Target, a YwqK family antitoxin from Helicobacter bilis (possibly one domain of the protein): MLLKSVLMGFLSFSILHADTLKECKTEADKISGCVVKEYDENGKLMAEIPYLNDLFHGDMKYYTEDKKLLALVKAENGKIISSKCFDDKVLTDKDLTEIRREDINIEQEINYLKEICLSNDSK

Starting design, a 65-residue minibinder: SEEELLEALLARARKTYASGQAEYDAMGGDESSSEVANVIIEIGGAARRIREIEEKLREIREAKQ

Predicted starting complex, target first:
Amino acid sequence: MLLKSVLMGFLSFSILHADTLKECKTEADKISGCVVKEYDENGKLMAEIPYLNDLFHGDMKYYTEDKKLLALVKAENGKIISSKCFDDKVLTDKDLTEIRREDINIEQEINYLKEICLSNDSK
Amino acid sequence: SEEELLEALLARARKTYASGQAEYDAMGGDESSSEVANVIIEIGGAARRIREIEEKLREIREAKQ
């Protein structure tokens, strides 16, 4: 079934790809489009990582324990195209390479982002 | 099947890793630039994805015993 933009001939709705992606349940979902939600040990949402074609694609959102935005990283086809803290401080290239290191997990990634975005050393 | 899908994605991730490594080597290592950072990020992401897929494949294959 094609949920393509049939709205091109009718109305311009994104009926196929709602701006709210389903949560990923299978690996196949990462191809067709879904969001991985990462939670801490207390069940609090830490991150929302959107995928398309098994690549990061869309707004990668990172949260503090009280559910406030910590950082926003935009990706297209697996490549980071922009990044910033909640207060619009732009992450450096070094910061980005650290959060994308192969040897860290999501908790370590979040902790690094907290150090960058909640620190007053680069205001 | 999920196993066949994962094997295809693993092959793609390995190709991305190899391609990124070759690009990094061609840069000579002295560019502290967004270009080098993007390649490092690509290599790191591919490596992480390879490990994730290999672990998932191992779990699937063990469950078939």
């Amino acid at each position: 079934m094609l949920l393509k933009s049939v709205l091109m001939g009718f109305l311009s709705f994104s009926i196929l790809h709602a701006d709210t992606l389903k949560e990923c349940k299978t690996e196949a979902d990462k191809i067709s489009g879904c969001v991985v939600k990462e939670y801490d040990e207390n069940g609090k949402l830490m991150a929302e990582i959107p995928y398309l074609n098994d690549l990061f694609h869309g707004d990668m959102k990172y949260y503090t324990e009280d559910k406030k935005l910590l950082a926003l990283v935009k990706a297209e086809n697996g490549k980071i195209i922009s990044s910033k803290c909640f207060d619009d401080k732009v992450l450096t290239d070094k910061d980005l390479t650290e959060i994308r290191r192969e040897d860290i997990n999501i908790e370590q990634e979040i902790n690094y982002l907290k150090e960058i975005c909640l620190s007053n050393d680069s205001k | 099947s999920e196993e066949e899908l994962l094997e295809a994605l693993l092959a793609r991730a390995r190709k991305t890793y190899a391609s990124g490594q070759a690009e990094y080597d061609a840069m000579g290592g002295d560019e502290s630039s967004s270009e080098v950072a993007n390649v490092i990020i690509e290599i790191g992401g591919a490596a992480r994805r390879i490990r994730e897929i290999e672990e998932k494949l191992r779990e699937i294959r063990e469950a078939k015993q």

The site has two main parts. On one side, target residues E27, A28, K30 and I31 sit in a helix near the loop residue D54 and the strand residue L55. On the other, a helix carrying D93, L96, T97 and R100 leads into the loop from R101 to I104, with strand residues K79 and I80 nearby. The binder's first helix faces the E27 side, while its second runs along the D93 side and also reaches E27 and D54. Every structure and outcome described here comes from computation, and none from a binding experiment. Each round modifies the parent, meaning the best design so far, and is compared with it.

Round 1 makes the substitution R49E, and predicted binding is much weaker. In the parent, R49 on the binder's second helix forms salt bridges with target E27 and D54, although it also lies near the positively charged K30. The variant cannot be placed on the target with confidence. A likely reason is that glutamate removes both bridges and brings a negative charge up to two carboxylates. The starting design remains the parent.

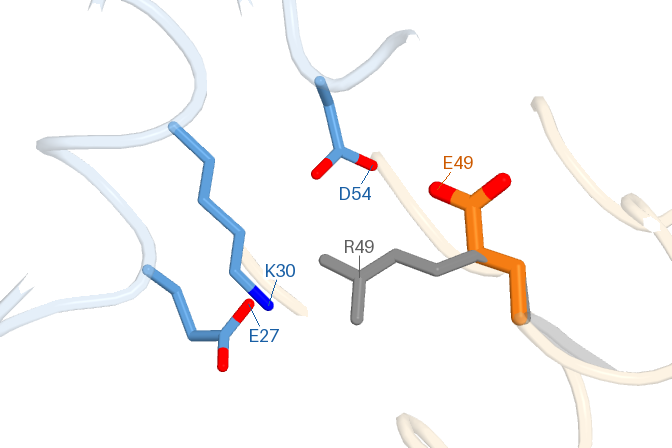
R49E laid onto the parent's pose near target E27, K30 and D54, with the old side chain in gray, the new one in orange and target residues in blue. Here and below, any dashes link polar atoms that lie close in one sampled model; the text goes by what most predictions agree on, which may be fewer bonds.

In round 2, with L5P, predicted affinity falls. L5, near the start of the binder's first helix, rests against target E27, A28 and I31, and the proline variant has no reliable pose. Proline has a shorter reach than leucine and lacks the backbone NH used in helical hydrogen bonds, so it may disturb both the packing and the helix. The substitution is dropped.

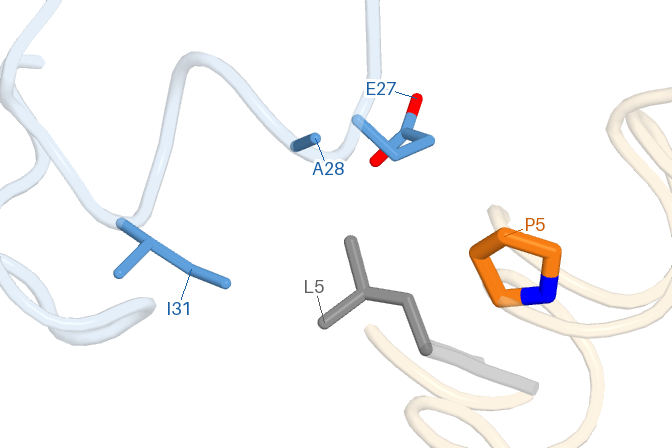
L5P beside target E27, A28 and I31.

Round 3 combines A37K/N38R/E42L/R49E and is predicted to be very harmful. In the parent, binder A37 packs against target D93, N38 has no stable contact, and E42 pairs with target K79. No dependable pose emerges for the variant, which is discarded. Since R49E causes a large predicted loss by itself, the result says little about the other three substitutions.

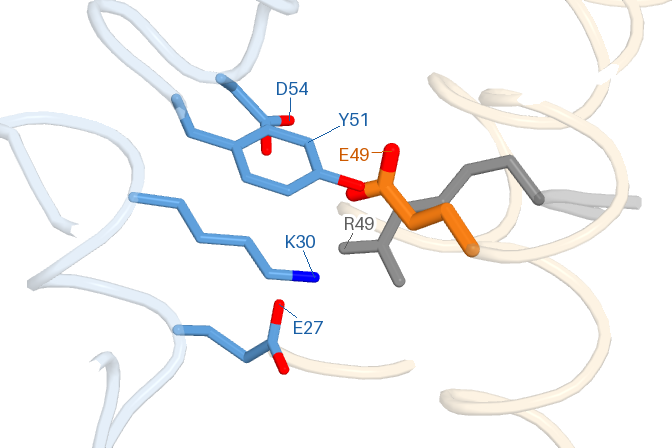
R49E with target E27, K30, Y51 and D54.

Round 4 introduces A13K/N38Q, and the modelled interaction gets stronger. Neither original residue makes a stable contact with the target. K13, on the binder's first helix, now forms a salt bridge with target D54 and a hydrogen bond to its backbone. Q38, on the second helix and one methylene longer than asparagine, hydrogen bonds to the backbone of target I80. Both longer side chains appear to reach partners that were previously too distant, though their separate contributions are unknown. This variant becomes the parent.

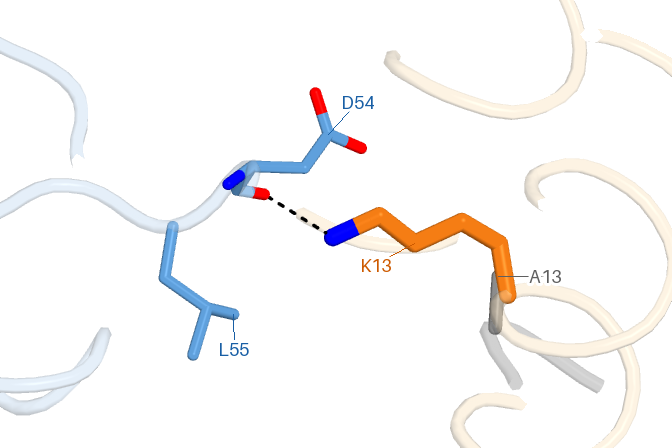
A13K beside target D54 and L55.

G44Y, in round 5, is expected to enhance affinity. G44 on the binder's second helix only grazes target R100 and E102, whereas the tyrosine packs against T97, R100, R101 and E102. Its broad ring plausibly fills the space left by glycine, lying against the nonpolar portions of these polar residues. Elsewhere, binder L9 gains packing with target I31, and binder R51 gains a salt bridge with E102. Binder I41 loses contact with target I80, and binder R48 loses its links to target E109 and the I99 backbone. Y44 is carried forward in the new parent.

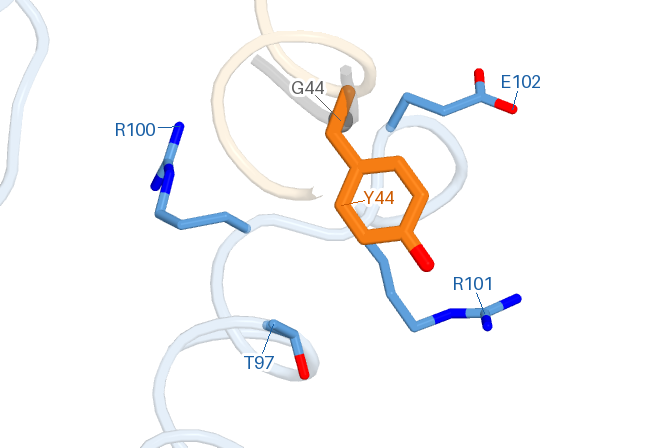
G44Y among target T97, R100, R101 and E102.

Round 6 tests L6F/L9F/R49Q/R51L, for which predicted affinity falls sharply. In the parent, the two leucines cover target E27, I31 and D54, binder R49 bridges to E27 and D54, and binder R51 holds target E102 by a salt bridge and a backbone hydrogen bond. The variant's placement is uncertain. Loss of the two arginines could be responsible, as could crowding by the phenylalanines, and the parent is retained.

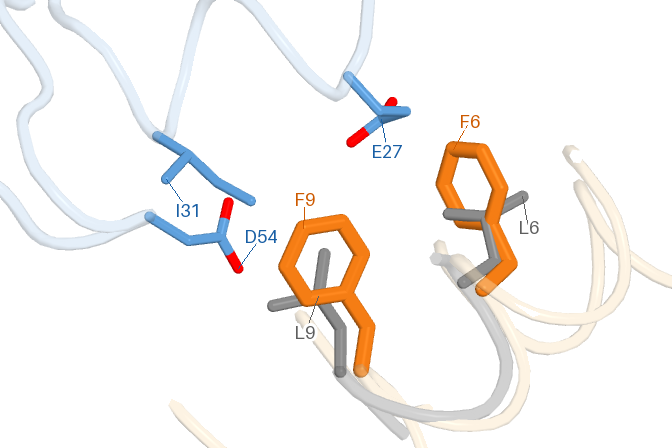
L9F and L6F laid onto the parent's pose, with target E27, I31 and D54.

Round 7 reverses a charge with E59K, which is predicted to be harmless but of no clear benefit. Position 59 lies late in the binder's second helix, and neither glutamate nor lysine has a stable contact with the target there. Binder R51 gains some packing against target E102, with no evident consequence. The substitution is not kept.

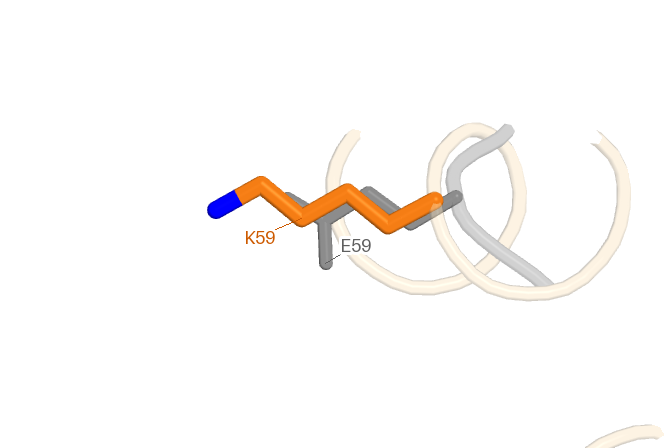
E59K, with no target residue close enough to be drawn.

With L9Y/Q38L/I41Y/A47H in round 8, the modelled interaction gets far weaker. Three of these substitutions put larger rings where the parent already packs: binder L9 against target I31 and D54, I41 against target L96, T97 and R100, and A47 against target E102. The fourth removes the amide through which Q38 bonds to the backbone of target I80. The variant has no trustworthy pose, so crowding and the lost hydrogen bond are only possible causes. The parent is unchanged.

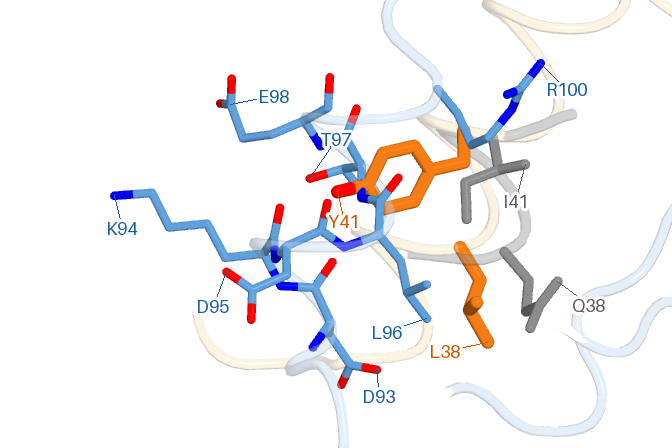
I41Y and Q38L laid onto the parent's pose, facing the target stretch that includes D93, L96, T97 and R100.

Round 9 makes Y44V, and predicted binding is much weaker. Valine still touches target R101 and E102 but gives up the tyrosine's contacts with T97 and R100, and binder A47 loses its packing against E102. Hydrophobicity alone therefore seems insufficient here. Valine covers less surface, and its branched side chain is also less suited to a helix. Y44 stays.

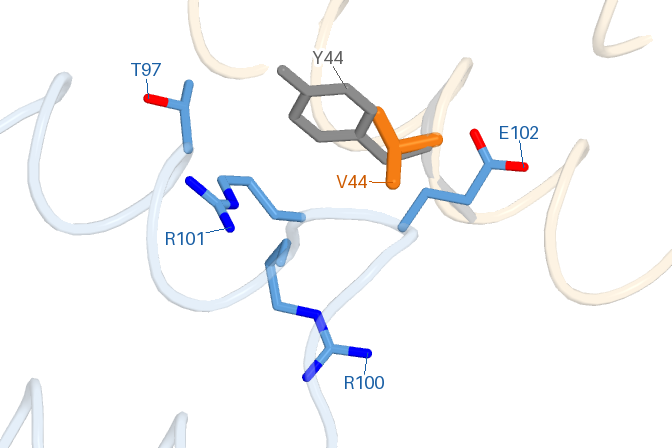
Y44V with target T97, R100, R101 and E102.

Y44R, in round 10, is expected to reduce affinity. The arginine packs against target R100 and R101, hydrogen bonds to the T97 backbone and forms a salt bridge with E102, while binder R48 loses its hydrogen bond to the backbone of target I104. The new polar contacts apparently do not make up for the ring, perhaps because they require a flexible, positive side chain to sit beside two target arginines. The parent again keeps Y44.

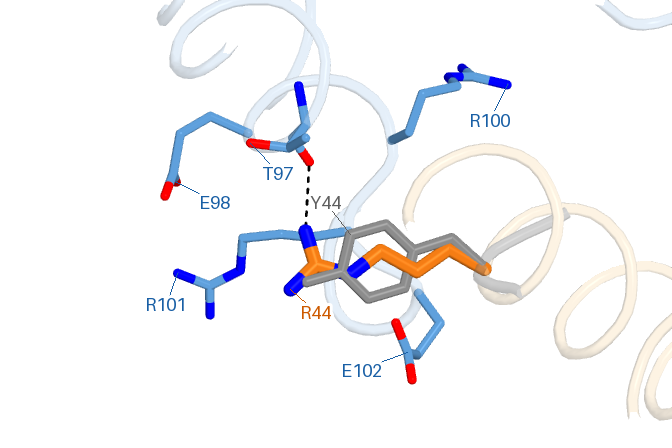
Y44R with target T97, E98, R100, R101 and E102.

Round 11 pairs L6K/R12M on the binder's first helix, and predicted affinity drops steeply. In the parent, L6 packs against target E27, while R12 only brushes target N53. Lysine might seem a natural partner for E27, yet no convincing pose is found and the variant is set aside. Loss of the leucine's packing is a plausible cause, but the two substitutions are not tested separately.

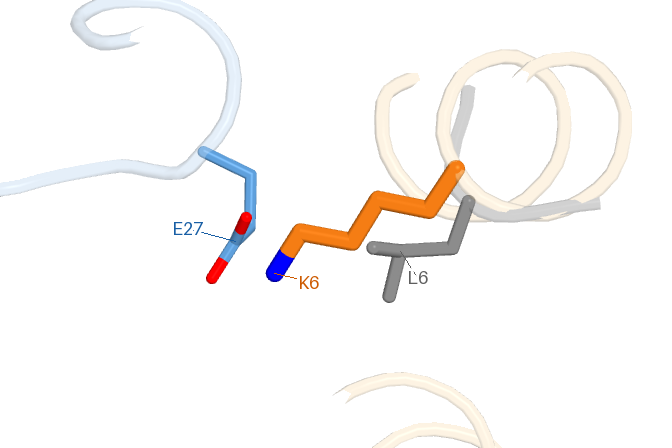
L6K laid onto the parent's pose beside target E27.

In round 12, R12D/I40M/Y44Q/R51I is predicted to be harmful. Binder D12 has no stable contact, and M40 only skims target T97, against which I40 packed. Q44 hydrogen bonds to the T97 backbone and packs against target R100, but loses the tyrosine's contacts with R101 and E102. I51 gives up the arginine's salt bridge and hydrogen bond to E102, and binder E2 comes close to the like-charged target E27. The interface thins in several places, so no one substitution can be blamed, and none is retained.

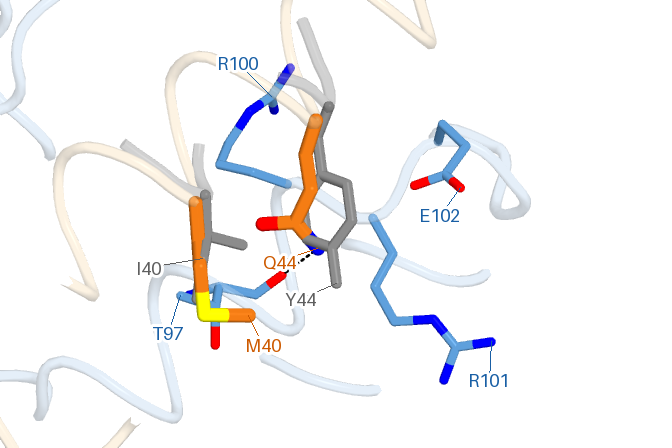
Y44Q and I40M with target T97, R100, R101 and E102.

Round 13 makes L5R/S33N/S34Y/R48L, and predicted binding is far weaker. In the parent, binder L5 packs against target E27 and A28. At the start of the binder's second helix, S33 lightly touches target D93 and S34 hydrogen bonds to it through both side chain and backbone. Binder R48 bonds to the backbones of target R101 and I104, which a leucine side chain cannot do, despite lying near the like-charged R100. With three separate contact regions altered, the variant has no well-defined pose, and the parent stands.

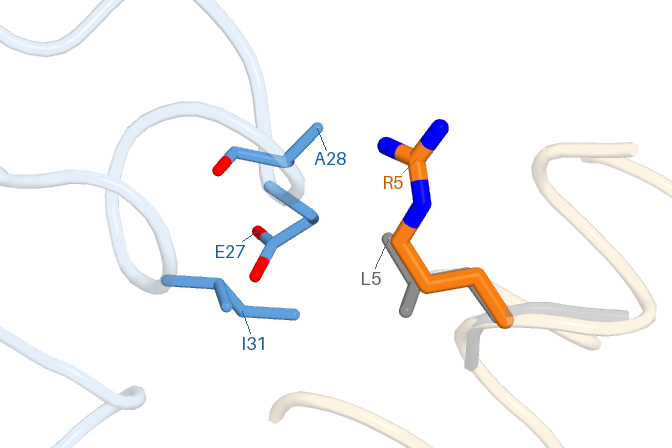
L5R laid onto the parent's pose near target E27, A28 and I31.

L5E/A37L/I41V/Y44E, in round 14, is expected to reduce affinity greatly. It puts a carboxylate where binder L5 meets target E27, and another where the Y44 ring meets target E102. It also enlarges binder A37 against target D93 and shortens I41, which packs against target L96, T97 and R100. Charge repulsion and poorer fit may both contribute, but the pose is too uncertain to tell. These substitutions are dropped.

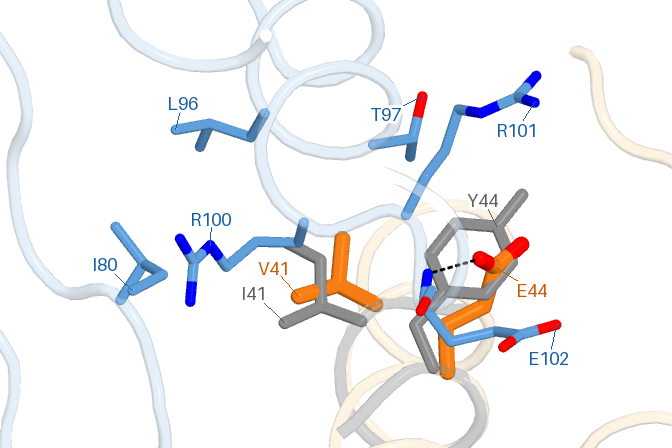
I41V and Y44E with target I80, L96, T97, R100, R101 and E102.

Round 15 introduces R12Q/R14Q/K15E/D30E, and predicted affinity rises. The first three positions lie on the binder's first helix and the fourth in the connecting loop. Of the original residues, only R12 touches the target, lightly at N53, and none of the replacements makes a stable contact. Binder S33 does gain a hydrogen bond to target D93. The effect may be indirect, through the binder's more negative charge or its conformation, but the contacts do not establish a cause. All four substitutions pass into the new parent.

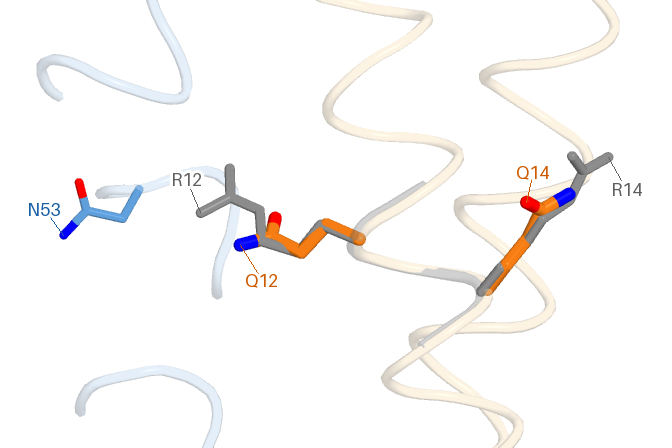
R12Q and R14Q, with target N53.

In round 16, with R49M, the modelled interaction gets much weaker. Methionine keeps a long side chain and removes the like-charge pairing with target K30, but it cannot form salt bridges with E27 and D54. The variant cannot be positioned reliably, and R49 is kept. Together with R49E, this suggests that the positive group itself matters, since even a neutral replacement is poorly tolerated.

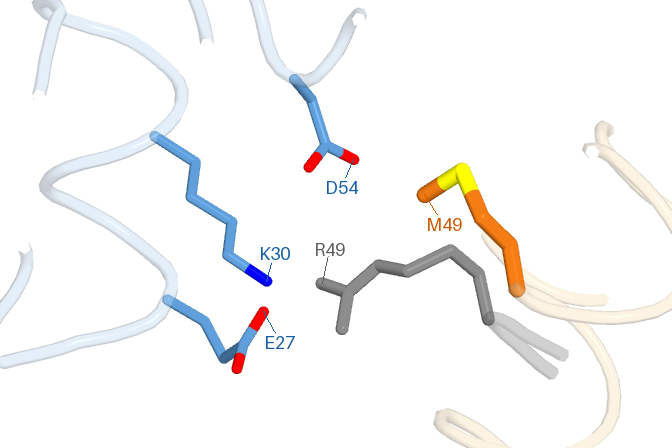
R49M near target E27, K30 and D54.

Round 17 makes Y44P, which is predicted to be strongly harmful. Proline makes only glancing contact with target T97 and R100, and none with R101 or E102. Binder S33 and S34 lose hydrogen bonds to target D93, and binder L9 leaves target I31. New salt bridges from binder E42 and R48 to target K79 and E109, respectively, do not compensate. These distant changes suggest that proline distorts the helix as well as removing the ring. The parent is retained.

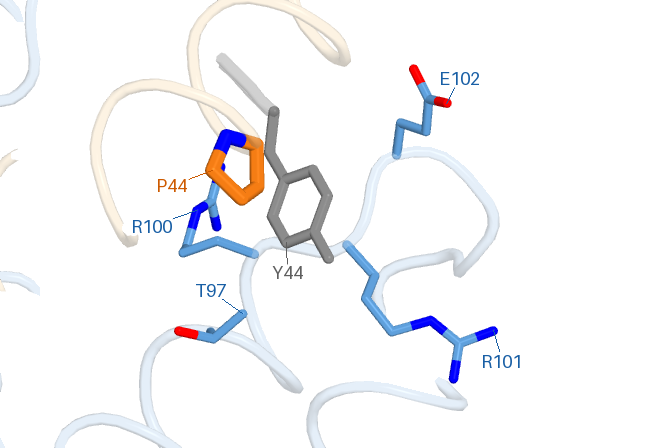
Y44P with target T97, R100, R101 and E102.

For L5A/S33E/Y44P/R51A, in round 18, predicted affinity falls a long way. The binder shifts on the target, so that P44 lies against target Y51, L55 and F56, with binder E42 and I43 also contacting L55 and F56, respectively. Binder A5 and A51 have no stable contacts, and E33 just reaches target T97. The contacts of binder S33, S34 and A37 with target D93 disappear, as does the bond from Q38 to target I80. The new packing seems a poor exchange, although Y44P alone already causes a large predicted loss. The variant is not carried forward.

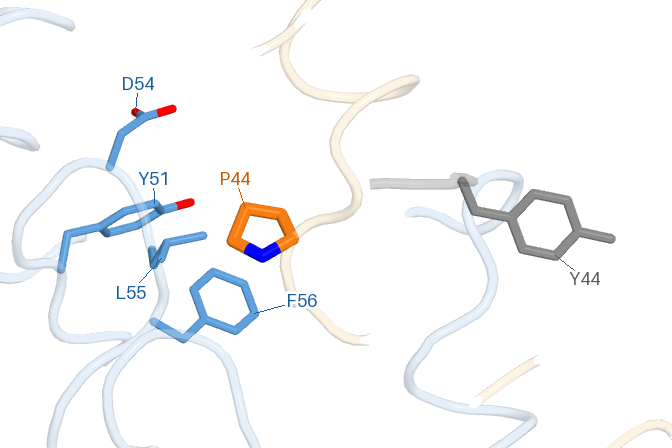
Y44P with the parent laid onto the new pose, near target Y51, D54, L55 and F56.

Round 19 tests I40V/I41M/R49Q/R51H, and predicted binding is much weaker. In the parent, the two isoleucines pack against the target helix, I40 at T97 and I41 at L96, T97 and R100, while binder R51 bonds to the backbone of target E102. No secure pose is obtained. Given the other results at position 49, losing its salt bridges to target E27 and D54 may be enough to explain this, leaving the other substitutions unresolved. The parent is unchanged.

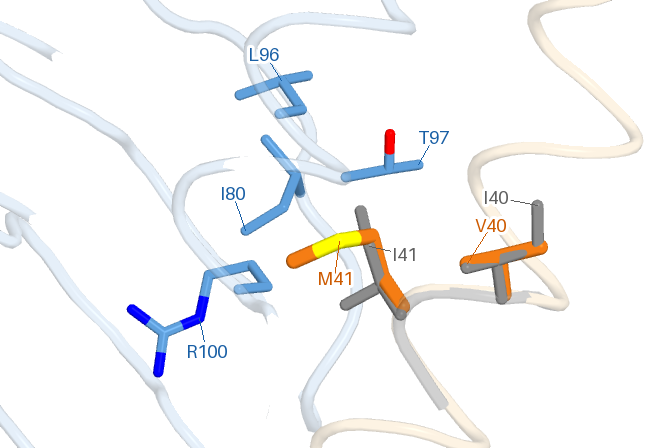
I41M and I40V laid onto the parent's pose, with target I80, L96, T97 and R100.

The best design overall is that of round 15, carrying R12Q/A13K/R14Q/K15E/D30E/N38Q/G44Y. Its predicted binding is much stronger than that of the starting design, and its interface is modelled with confidence.

Final sequence: SEEELLEALLAQKQETYASGQAEYDAMGGEESSSEVAQVIIEIYGAARRIREIEEKLREIREAKQ

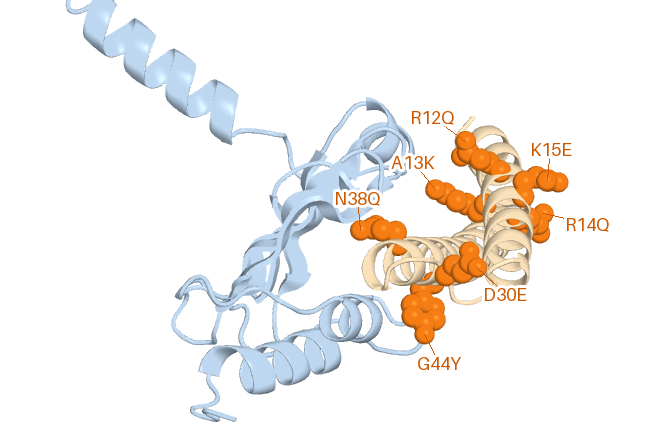
The final complex, with the target in pale blue, the binder in pale orange and the side chains that differ from the start as orange spheres.

For this target, the predictions most clearly favor two features: arginine at binder position 49, bridging target E27 and D54, and a broad aromatic side chain at position 44, covering target T97, R100, R101 and E102. Tyrosine, the only aromatic tried there, is preferred to glycine, valine, arginine and proline. The predictions also favor binder K13 together with Q38, which reach target D54 and the I80 backbone.

The remaining contacts are tested mostly in combination, so their requirements are less certain. The favored design uses leucines at binder positions 5, 6 and 9 against the target surface formed by E27, A28, I31 and D54. It has small residues at 33, 34 and 37 around target D93, isoleucines at 40 and 41 against the helix bearing T97, and alanine at 47 against E102. Arginines at 48 and 51 hydrogen bond to the backbone of the target loop from R101 to I104. Away from the interface, the predictions favor Q12, Q14, E15 and E30 as a set and are indifferent to E59K. They argue against an acidic or neutral residue at binder position 49, proline at 5 or 44, and trading the ring at 44 for a smaller side chain or an extra salt bridge.